Student: What surface does this antibody Fv cover on its target, a RelE/ParE family toxin from Balneolaceae?

Tutor: It spans an arginine-rich patch of loops and strands and a neighboring helical face with aromatic and aliphatic side chains. All structures and effects on binding here are computed, so however plausible, they remain unmeasured.

Student: The target sequence is: MKLILFTGAAREDYQEAKKWYSEIDQHLGEHFESSIDHALRRVLENPVQFPIVSGDTRKALVRRFPFSVFYIIDEFNIVITAILHHRRNPKHQNR

The starting antibody is: VH: EVQLEESGPELVRPGTSVKISCKASGYNFTEDLLGWVKQRPGHGFEWIGDIDLSDGDKTNNEKFRGKAILTADTSSSTAYMQLSSLTSEDSAVYFCARINDEDLPLDYWGQGTSVTVSS VL: DIVLTQAAFSNPVTLGASASISCRSSKSDLAFGDNSLFYWYLQKPGQSPQLLIYQLTNRGSGAPDRFSGSGSGTDFTLRISRVEAEDVGVYYCAQFFGVYNTFGGGTKLEIK

Folding the sequences together gives this model.
Amino acid sequence: MKLILFTGAAREDYQEAKKWYSEIDQHLGEHFESSIDHALRRVLENPVQFPIVSGDTRKALVRRFPFSVFYIIDEFNIVITAILHHRRNPKHQNR
Amino acid sequence: EVQLEESGPELVRPGTSVKISCKASGYNFTEDLLGWVKQRPGHGFEWIGDIDLSDGDKTNNEKFRGKAILTADTSSSTAYMQLSSLTSEDSAVYFCARINDEDLPLDYWGQGTSVTVSS
Amino acid sequence: DIVLTQAAFSNPVTLGASASISCRSSKSDLAFGDNSLFYWYLQKPGQSPQLLIYQLTNRGSGAPDRFSGSGSGTDFTLRISRVEAEDVGVYYCAQFFGVYNTFGGGTKLEIK
Repeated sequence: MKLILFTGAAREDYQEAKKWYSEIDQHLGEHFESSIDHALRRVLENPVQFPIVSGDTRKALVRRFPFSVFYIIDEFNIVITAILHHRRNPKHQNR
Repeated sequence: EVQLEESGPELVRPGTSVKISCKASGYNFTEDLLGWVKQRPGHGFEWIGDIDLSDGDKTNNEKFRGKAILTADTSSSTAYMQLSSLTSEDSAVYFCARINDEDLPLDYWGQGTSVTVSS
Repeated sequence: DIVLTQAAFSNPVTLGASASISCRSSKSDLAFGDNSLFYWYLQKPGQSPQLLIYQLTNRGSGAPDRFSGSGSGTDFTLRISRVEAEDVGVYYCAQFFGVYNTFGGGTKLEIK
């Protein structure tokens, strides 16, 4: 079973988004966390089920939120490289 | 052609329950969420909840917890909403709508089911 | 809690003239994106709502090109050029932050 690792940038992405939703409503922050966890479980079940969008990077949609999880697969790990809002242009990522 | 067909109008008494159906056709309904909204004059639209037809995962508005129970039958492409302990506040038109799974617009709507609760 | 505010009625318009419908949101969603996830729906008399505008500026399937959406921050506008009789109905704005859409109270378009 592969391990899930977050880059520093992806951890910051997650924390910023969760904080933003929690400031609106604590239940929205909790829903965001649960939806991220659901996406990560699906990636673990079958890492290749989601499409490649650039190079080796794959994109998994976060249910009920306008965010996606971006990740790459290596021999022992699944590396989460970004968690981004759908209206943010991926070309501006330095990751 | 995408279609959502709801069950017909209901005239019911307070304290009873009603079950509304929404049959989907013309698309792969397991790829999208199916939402339910309530419309009363002067109140606009209120979101009730949604259900993922592929695995039964659902989300309810807290205001409707205990009032509305969402279910689905994947084999018949049909979603259901049961309203319980009906009062005059439940008199409304209830719509099912397809929720696009990327950014959640309600892109196709059922024709609406009128529920009238009268004593 | 997010609130979208619309006036209940537009100013009455003459057929062929332009109309604008405003919507104000209590919260901006621009912190994470370049454009707001903002939507407009039309409910014609006796009909179900139809999606007119999605993601702020994109017209939905079947929406005439005389409908356009704009806005930034918390202030959003639906513009209808060359208003036709078939445009009569109630226009609802909606905004998506997460989980579900929040709807405005609706604005009724009136023809003189």

Numbering is sequential along each chain. H: and L: mark the heavy and light chains, and target residues have no prefix. What does L:Ala31Asp do? That CDR-L1 alanine rests against Trp20.

Tutor: It is predicted to improve binding, and this mutant becomes the current lead. The aspartate forms a salt bridge with Arg87, hydrogen-bonds to Tyr21 and His85, and touches Pro66. A carboxylate probably suits these polar partners, which a methyl group cannot satisfy. Elsewhere, L:Asp1 no longer sits near the like-charged Asp25.

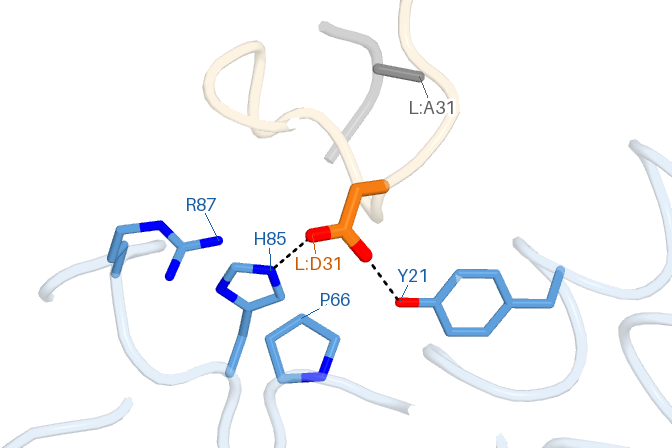
L:Ala31Asp near Tyr21, Pro66, His85 and Arg87, with the old binder overlaid on the new pose, the old side chain gray, the new one orange and target residues blue. The close-ups each come from a single predicted structure, whose polar contacts are dashed; the text follows the consensus of the predictions, so the two can differ.

Student: What about H:Asp50Glu + L:Gly98Leu? The CDR-H2 aspartate forms a salt bridge with Arg64, and the CDR-L3 glycine bonds to that arginine, backbone to backbone.

Tutor: The pair is predicted to impair binding severely. No reliable binding arrangement emerges, so there are no new contacts to describe. Both replacements add bulk around Arg64 and may crowd it, but either could be responsible.

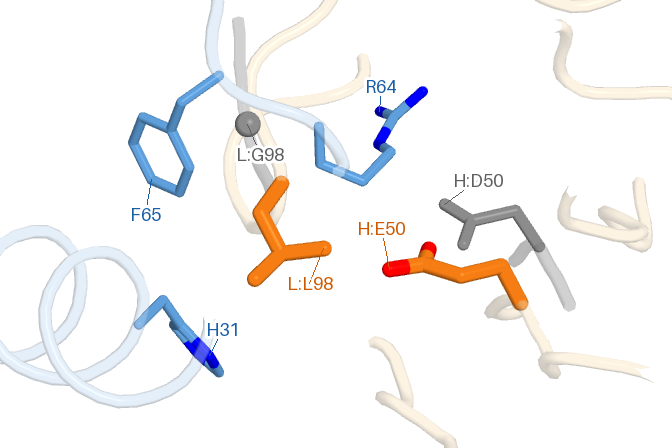
L:Gly98Leu and H:Asp50Glu with His31, Arg64 and Phe65.

Student: And L:Gln55Leu + L:Tyr100Phe? The CDR-L2 glutamine lies against Arg87, while the CDR-L3 tyrosine hydrogen-bonds to Asp25 and contacts Leu28.

Tutor: Predicted binding is essentially unchanged, so neither is kept. The leucine only grazes Arg87. The phenylalanine loses the hydrogen bond but lies against Ile24, Asp25 and Leu28, suggesting that the hydroxyl is dispensable.

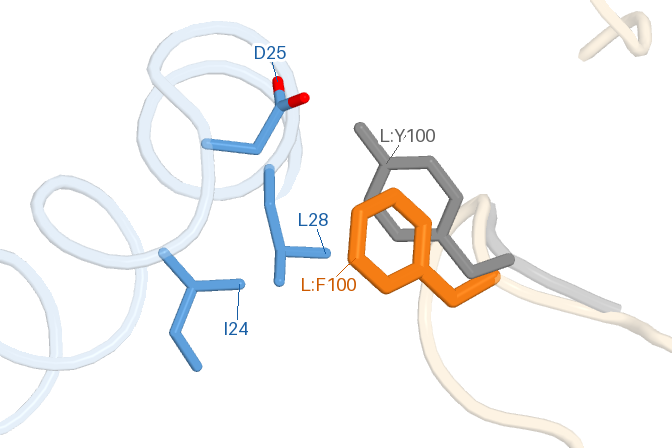
L:Tyr100Phe beside Ile24, Asp25 and Leu28.

Student: How does L:Leu30Ile + L:Val99Ile fare? The leucine touches Ile24 and bonds to Trp20 through its backbone, and the valine touches His31.

Tutor: It is computed to be neutral. L:Ile30 keeps Ile24 but loses the bond, while L:Ile99 reaches His27 and Leu28 as well as His31. Similar aliphatic shapes seem tolerated here, without clear benefit.

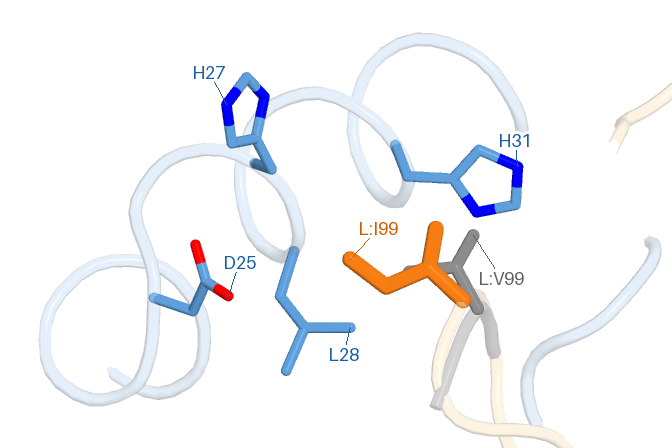
L:Val99Ile among Asp25, His27, Leu28 and His31.

Student: Consider H:Ser54Tyr + H:Asp101Gln. The CDR-H2 serine skims Arg42 and Arg63, and the CDR-H3 aspartate touches Leu61 and forms a salt bridge with Arg63.

Tutor: Together they are predicted to strengthen binding, and both join the current lead. The tyrosine lies against Arg42. The glutamine trades the salt bridge for a hydrogen bond to the Arg64 backbone, and H:Leu104 settles against Arg64 and Phe65. A closer fit may outweigh the lost charge pair, though the credit cannot be divided.

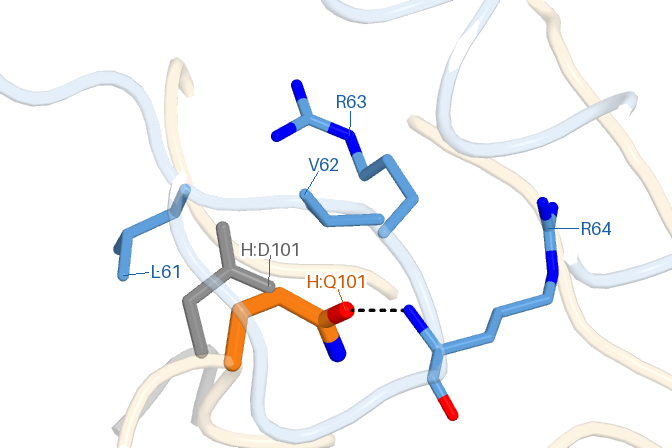
H:Asp101Gln beside Leu61, Val62, Arg63 and Arg64.

Student: What happens with H:Glu102Asn? This CDR-H3 glutamate makes a backbone hydrogen bond to His86.

Tutor: No appreciable change in binding is predicted. The asparagine merely brushes Leu61 and His86, so neither the negative charge nor that bond appears essential.

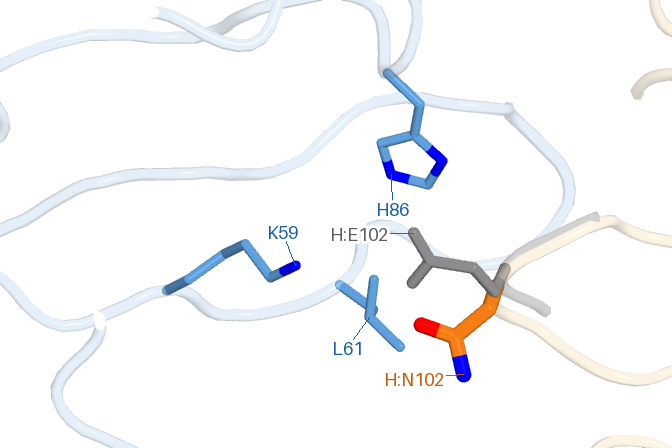
H:Glu102Asn near Lys59, Leu61 and His86.

Student: And H:Asp50Asn + H:Tyr54Gln? The aspartate pairs with Arg64, and the tyrosine leans on Arg42.

Tutor: This mutant is computed to be strongly unfavorable. The pose shifts, the asparagine has no lasting contact, and the glutamine moves against Arg63. H:Asp52 and H:Asp55 now pair with Arg64, apparently without compensating. I suspect Arg64 needs a precisely placed charge at H:50, but losing the tyrosine may contribute.

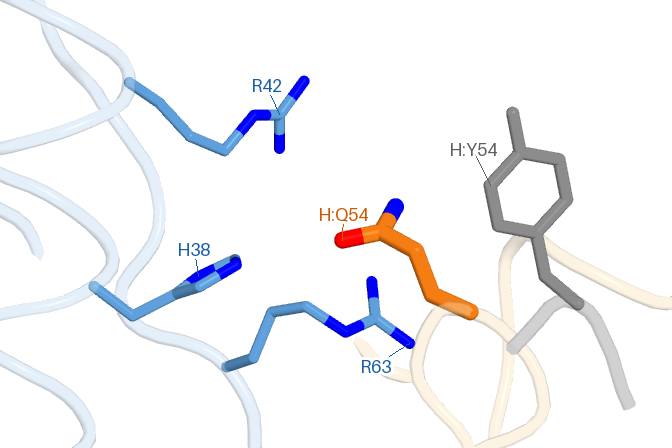
H:Tyr54Gln with His38, Arg42 and Arg63, the old binder overlaid on the new pose.

Student: What of H:Glu31Asp + L:Asp34Gly? The CDR-H1 glutamate touches Leu61, and the CDR-L1 aspartate touches His85 and forms a salt bridge with Arg87.

Tutor: They are predicted to weaken binding. H:Asp31 keeps Leu61 and adds a backbone hydrogen bond to Arg63, but the glycine makes no persistent contact. Losing a partner for Arg87 is a plausible cause, as is a floppier loop, though the shorter acid could also matter.

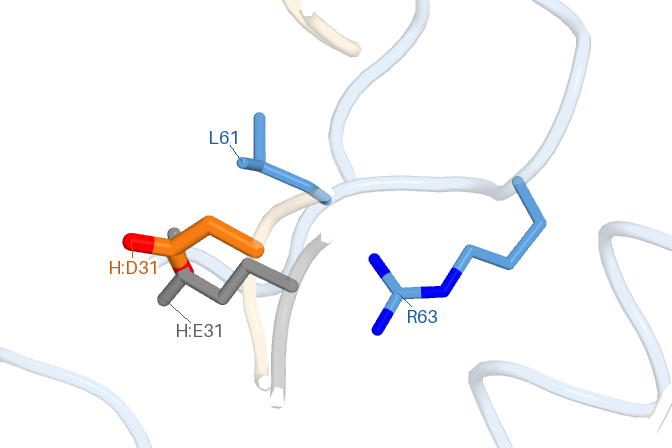
H:Glu31Asp beside Leu61 and Arg63.

Student: Suppose the pair is H:Tyr54Asp + L:Asp34Gly, replacing the ring against Arg42 and the same partner of Arg87.

Tutor: That combination is predicted to impair binding. H:Asp54 gains a salt bridge with Arg42, but the glycine again loses touch with the target, and H:Leu104 leaves Arg64 and Phe65. The recurrence points toward L:Asp34 being useful, without isolating it.

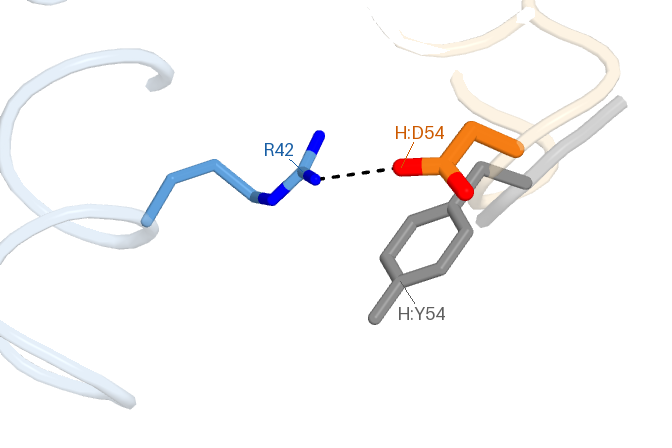
H:Tyr54Asp next to Arg42.

Student: How about H:Asp57Tyr + L:Ser36Arg? The CDR-H2 aspartate touches His38 and pairs with Arg64, while the CDR-L1 serine hydrogen-bonds to Arg87.

Tutor: The result is computed to be unfavorable. The tyrosine hydrogen-bonds to Ser34 and rests on His38 and Arg64, but the salt bridge is gone. The new arginine puts positive charge beside Arg87. Both replacements probably worsen the electrostatic match to this basic surface.

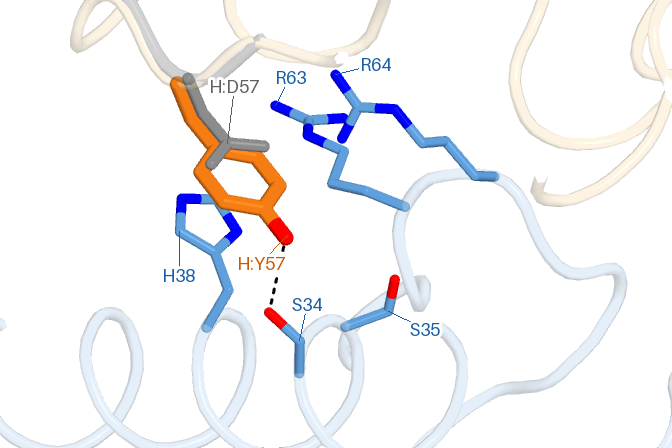
H:Asp57Tyr among Ser34, Ser35, His38, Arg63 and Arg64.

Student: Take H:Asp55Ser + L:Leu30Lys. The aspartate hydrogen-bonds to His38, and the leucine contacts Ile24.

Tutor: This pair is predicted to weaken binding. The serine scarcely reaches His38, and the lysine leaves Ile24 and just brushes Trp20. Giving up both a hydrogen bond and a hydrophobic contact, while making the binder more positive, could explain it.

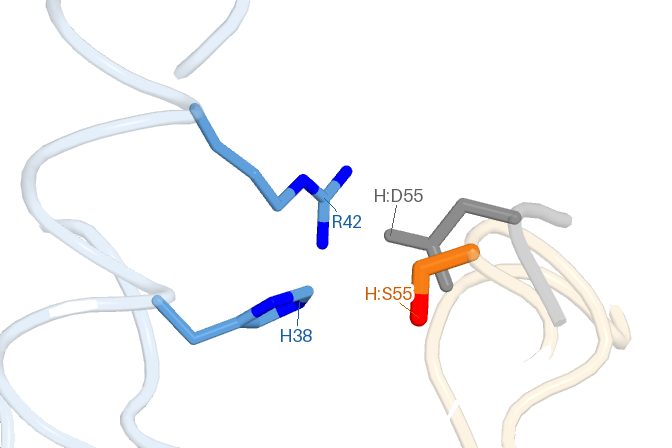
H:Asp55Ser near His38 and Arg42.

Student: What does L:Ser36Phe do alone, given the serine's hydrogen bond to Arg87?

Tutor: Binding is predicted to stay about level. The ring lies against His85 and Arg87, perhaps offsetting the lost bond and the contacts L:Asp31 loses with Pro66 and His85. Since bulk is tolerated here, any harm from the earlier arginine more likely came from its charge.

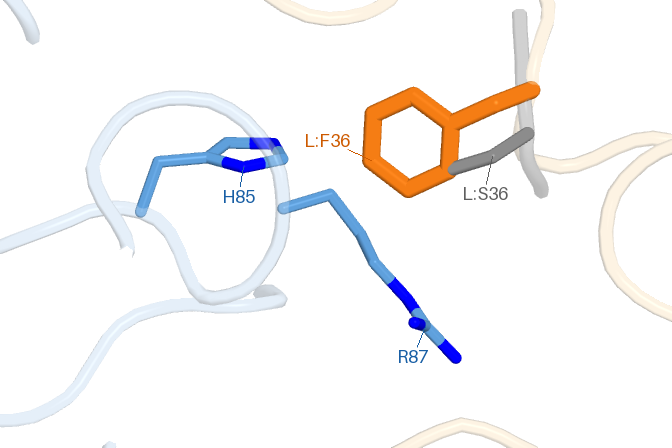
L:Ser36Phe beside His85 and Arg87.

Student: And H:Glu31Asp + L:Tyr100Pro? The glutamate touches Leu61, while the tyrosine bonds to Asp25 and lies against Leu28.

Tutor: These replacements are predicted to impair binding. The aspartate makes a backbone bond to Arg63 but loses Leu61, and the proline falls out of contact. Phenylalanine was tolerated at L:100, so the ring may matter. However, H:Glu31Asp also appeared in an earlier unfavorable mutant and cannot be cleared.

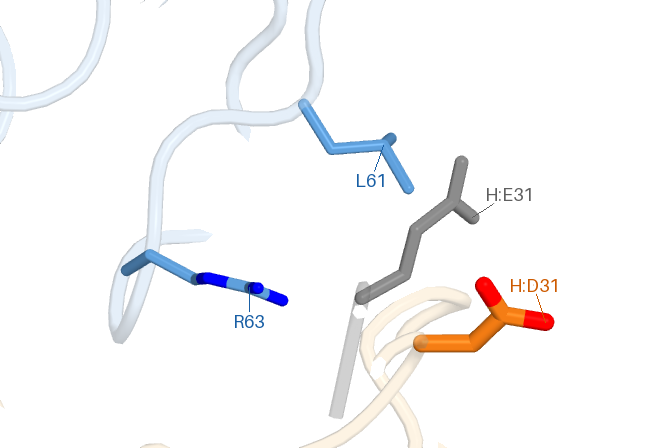
H:Glu31Asp with Leu61 and Arg63.

Student: What about H:Thr59Tyr? This CDR-H2 threonine touches Arg64 and hydrogen-bonds to it.

Tutor: Its computed effect is negligible. The tyrosine loses the bond but stays against Arg64 and reaches His31, which looks like an even exchange.

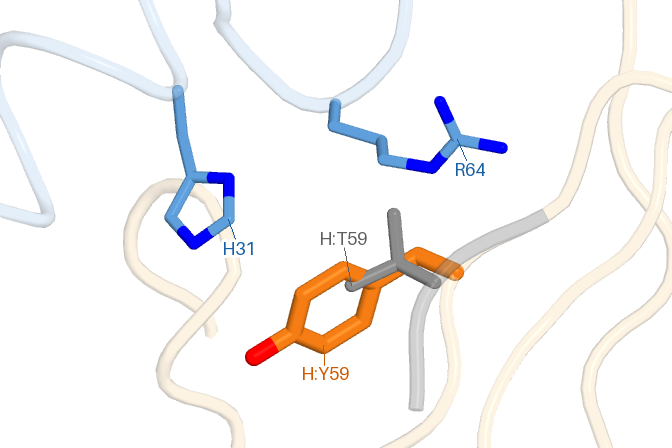
H:Thr59Tyr between His31 and Arg64.

Student: How does L:Gly33Tyr + L:Gly98Ile turn out? The CDR-L1 glycine lightly touches Trp20 and Arg88, and the other makes the backbone bond with Arg64.

Tutor: It is predicted to weaken binding sharply. The tyrosine contacts His85, Arg88 and His92, and the isoleucine contacts Arg64 and Phe65, but the backbone bond disappears. Glycine permits close approach and backbone angles that other residues resist. Both mutants enlarging L:Gly98 fare very poorly, which implicates that position, although each carries another replacement.

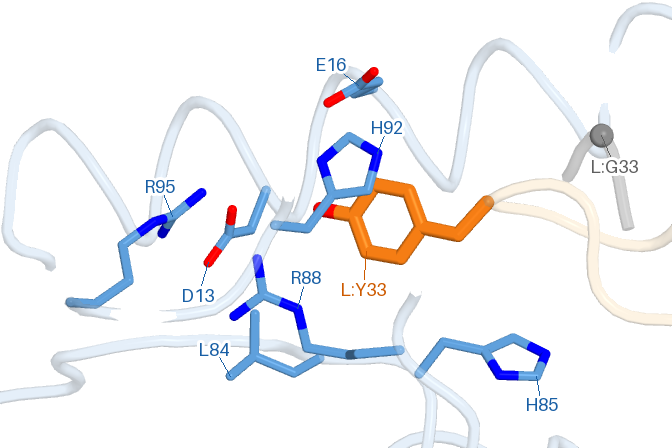
L:Gly33Tyr near His85, Arg88 and His92, with the old binder overlaid on the new pose.

Student: What comes of H:Asp52Ser + H:Glu102Ile? The CDR-H2 aspartate forms a salt bridge with Arg63, and the glutamate has its backbone bond to His86.

Tutor: The pair is computed to be favorable and is carried into the current lead. The serine hydrogen-bonds to Arg63, and the isoleucine keeps the His86 bond. H:Asp55 and H:Asp57 now pair with Arg63, and H:Glu31 with Arg42, while H:Tyr54 leaves Arg42. Thinning a crowded cluster of acids may let the rest find better partners. The isoleucine's own contacts explain little, and neither replacement is isolated.

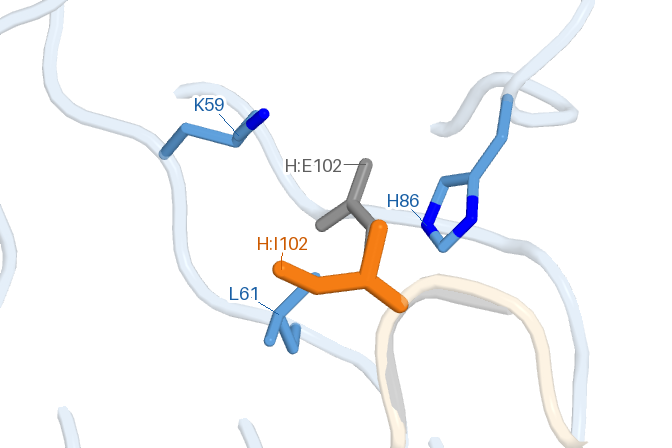
H:Glu102Ile near Lys59, Leu61 and His86.

Student: And L:Leu30Tyr + L:Phe32His? The leucine now only skims Trp20 and Ile24, while the CDR-L1 phenylalanine nestles among Ala17, Trp20, Phe67 and His85.

Tutor: This mutant is predicted to impair binding. The tyrosine touches Ile24, but the histidine retains only Trp20, to which it hydrogen-bonds. L:Asp31 also loses its bond to Tyr21. A smaller, polar ring probably fills this largely hydrophobic site less well, though the tyrosine may share the blame.

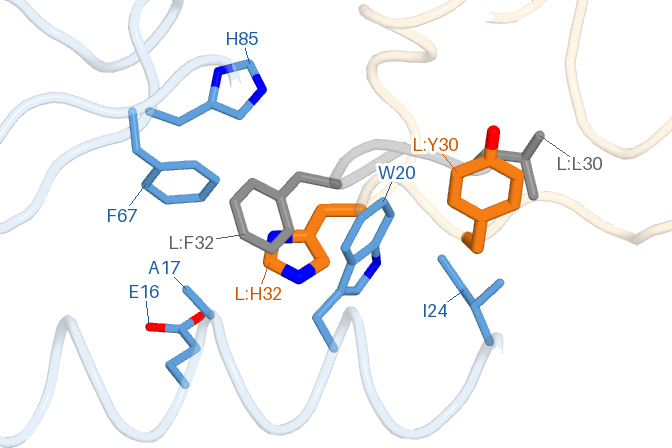
L:Phe32His and L:Leu30Tyr with Glu16, Ala17, Trp20, Ile24, Phe67 and His85.

Student: Which design is best overall?

Tutor: The one carrying L:Ala31Asp + H:Ser54Tyr + H:Asp101Gln + H:Asp52Ser + H:Glu102Ile. It is predicted to bind far better than the start, with a confidently modelled interface.

Its sequence is: VH: EVQLEESGPELVRPGTSVKISCKASGYNFTEDLLGWVKQRPGHGFEWIGDISLYDGDKTNNEKFRGKAILTADTSSSTAYMQLSSLTSEDSAVYFCARINQIDLPLDYWGQGTSVTVSS VL: DIVLTQAAFSNPVTLGASASISCRSSKSDLDFGDNSLFYWYLQKPGQSPQLLIYQLTNRGSGAPDRFSGSGSGTDFTLRISRVEAEDVGVYYCAQFFGVYNTFGGGTKLEIK

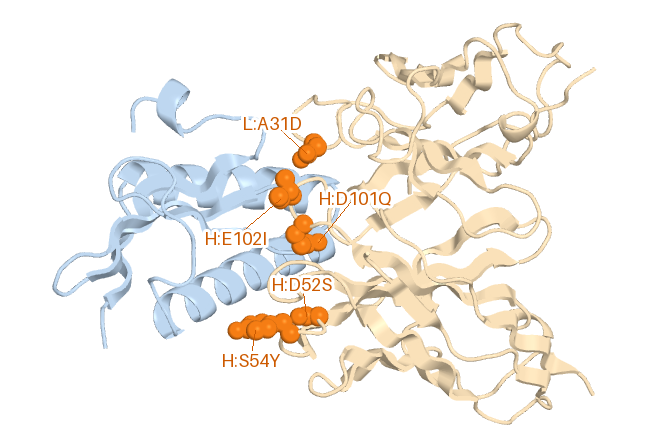
The whole final complex, with the target pale blue, the binder pale orange and side chains that differ from the start as orange spheres.

Student: So what does this target want from a binder?

Tutor: The predictions favor well-placed acids facing its arginines: H:Asp50 and H:Asp57 at Arg64, H:Asp55 and H:Asp57 at Arg63, H:Glu31 at Arg42, and L:Asp31 and L:Asp34 at Arg87. L:Asp31 has the cleanest support, as the only gain from a lone replacement. Acids are not needed everywhere, since the best design has neutral hydrogen-bonding side chains at H:52 and H:101 and an isoleucine at H:102.

They also favor hydrophobic cover, with L:Phe32 among Ala17, Trp20 and Phe67, an aromatic ring at L:100 against Leu28, and H:Leu104 against Arg64, Phe65 and Pro66. Larger rings at L:36 and H:59 are tolerated but bring no computed gain.

They disfavor altering H:Asp50, enlarging L:Gly98, removing L:Asp34, putting a polar ring at L:32 and placing positive charge near Arg87. Those warnings come from paired replacements, so each is an inference about the individual position.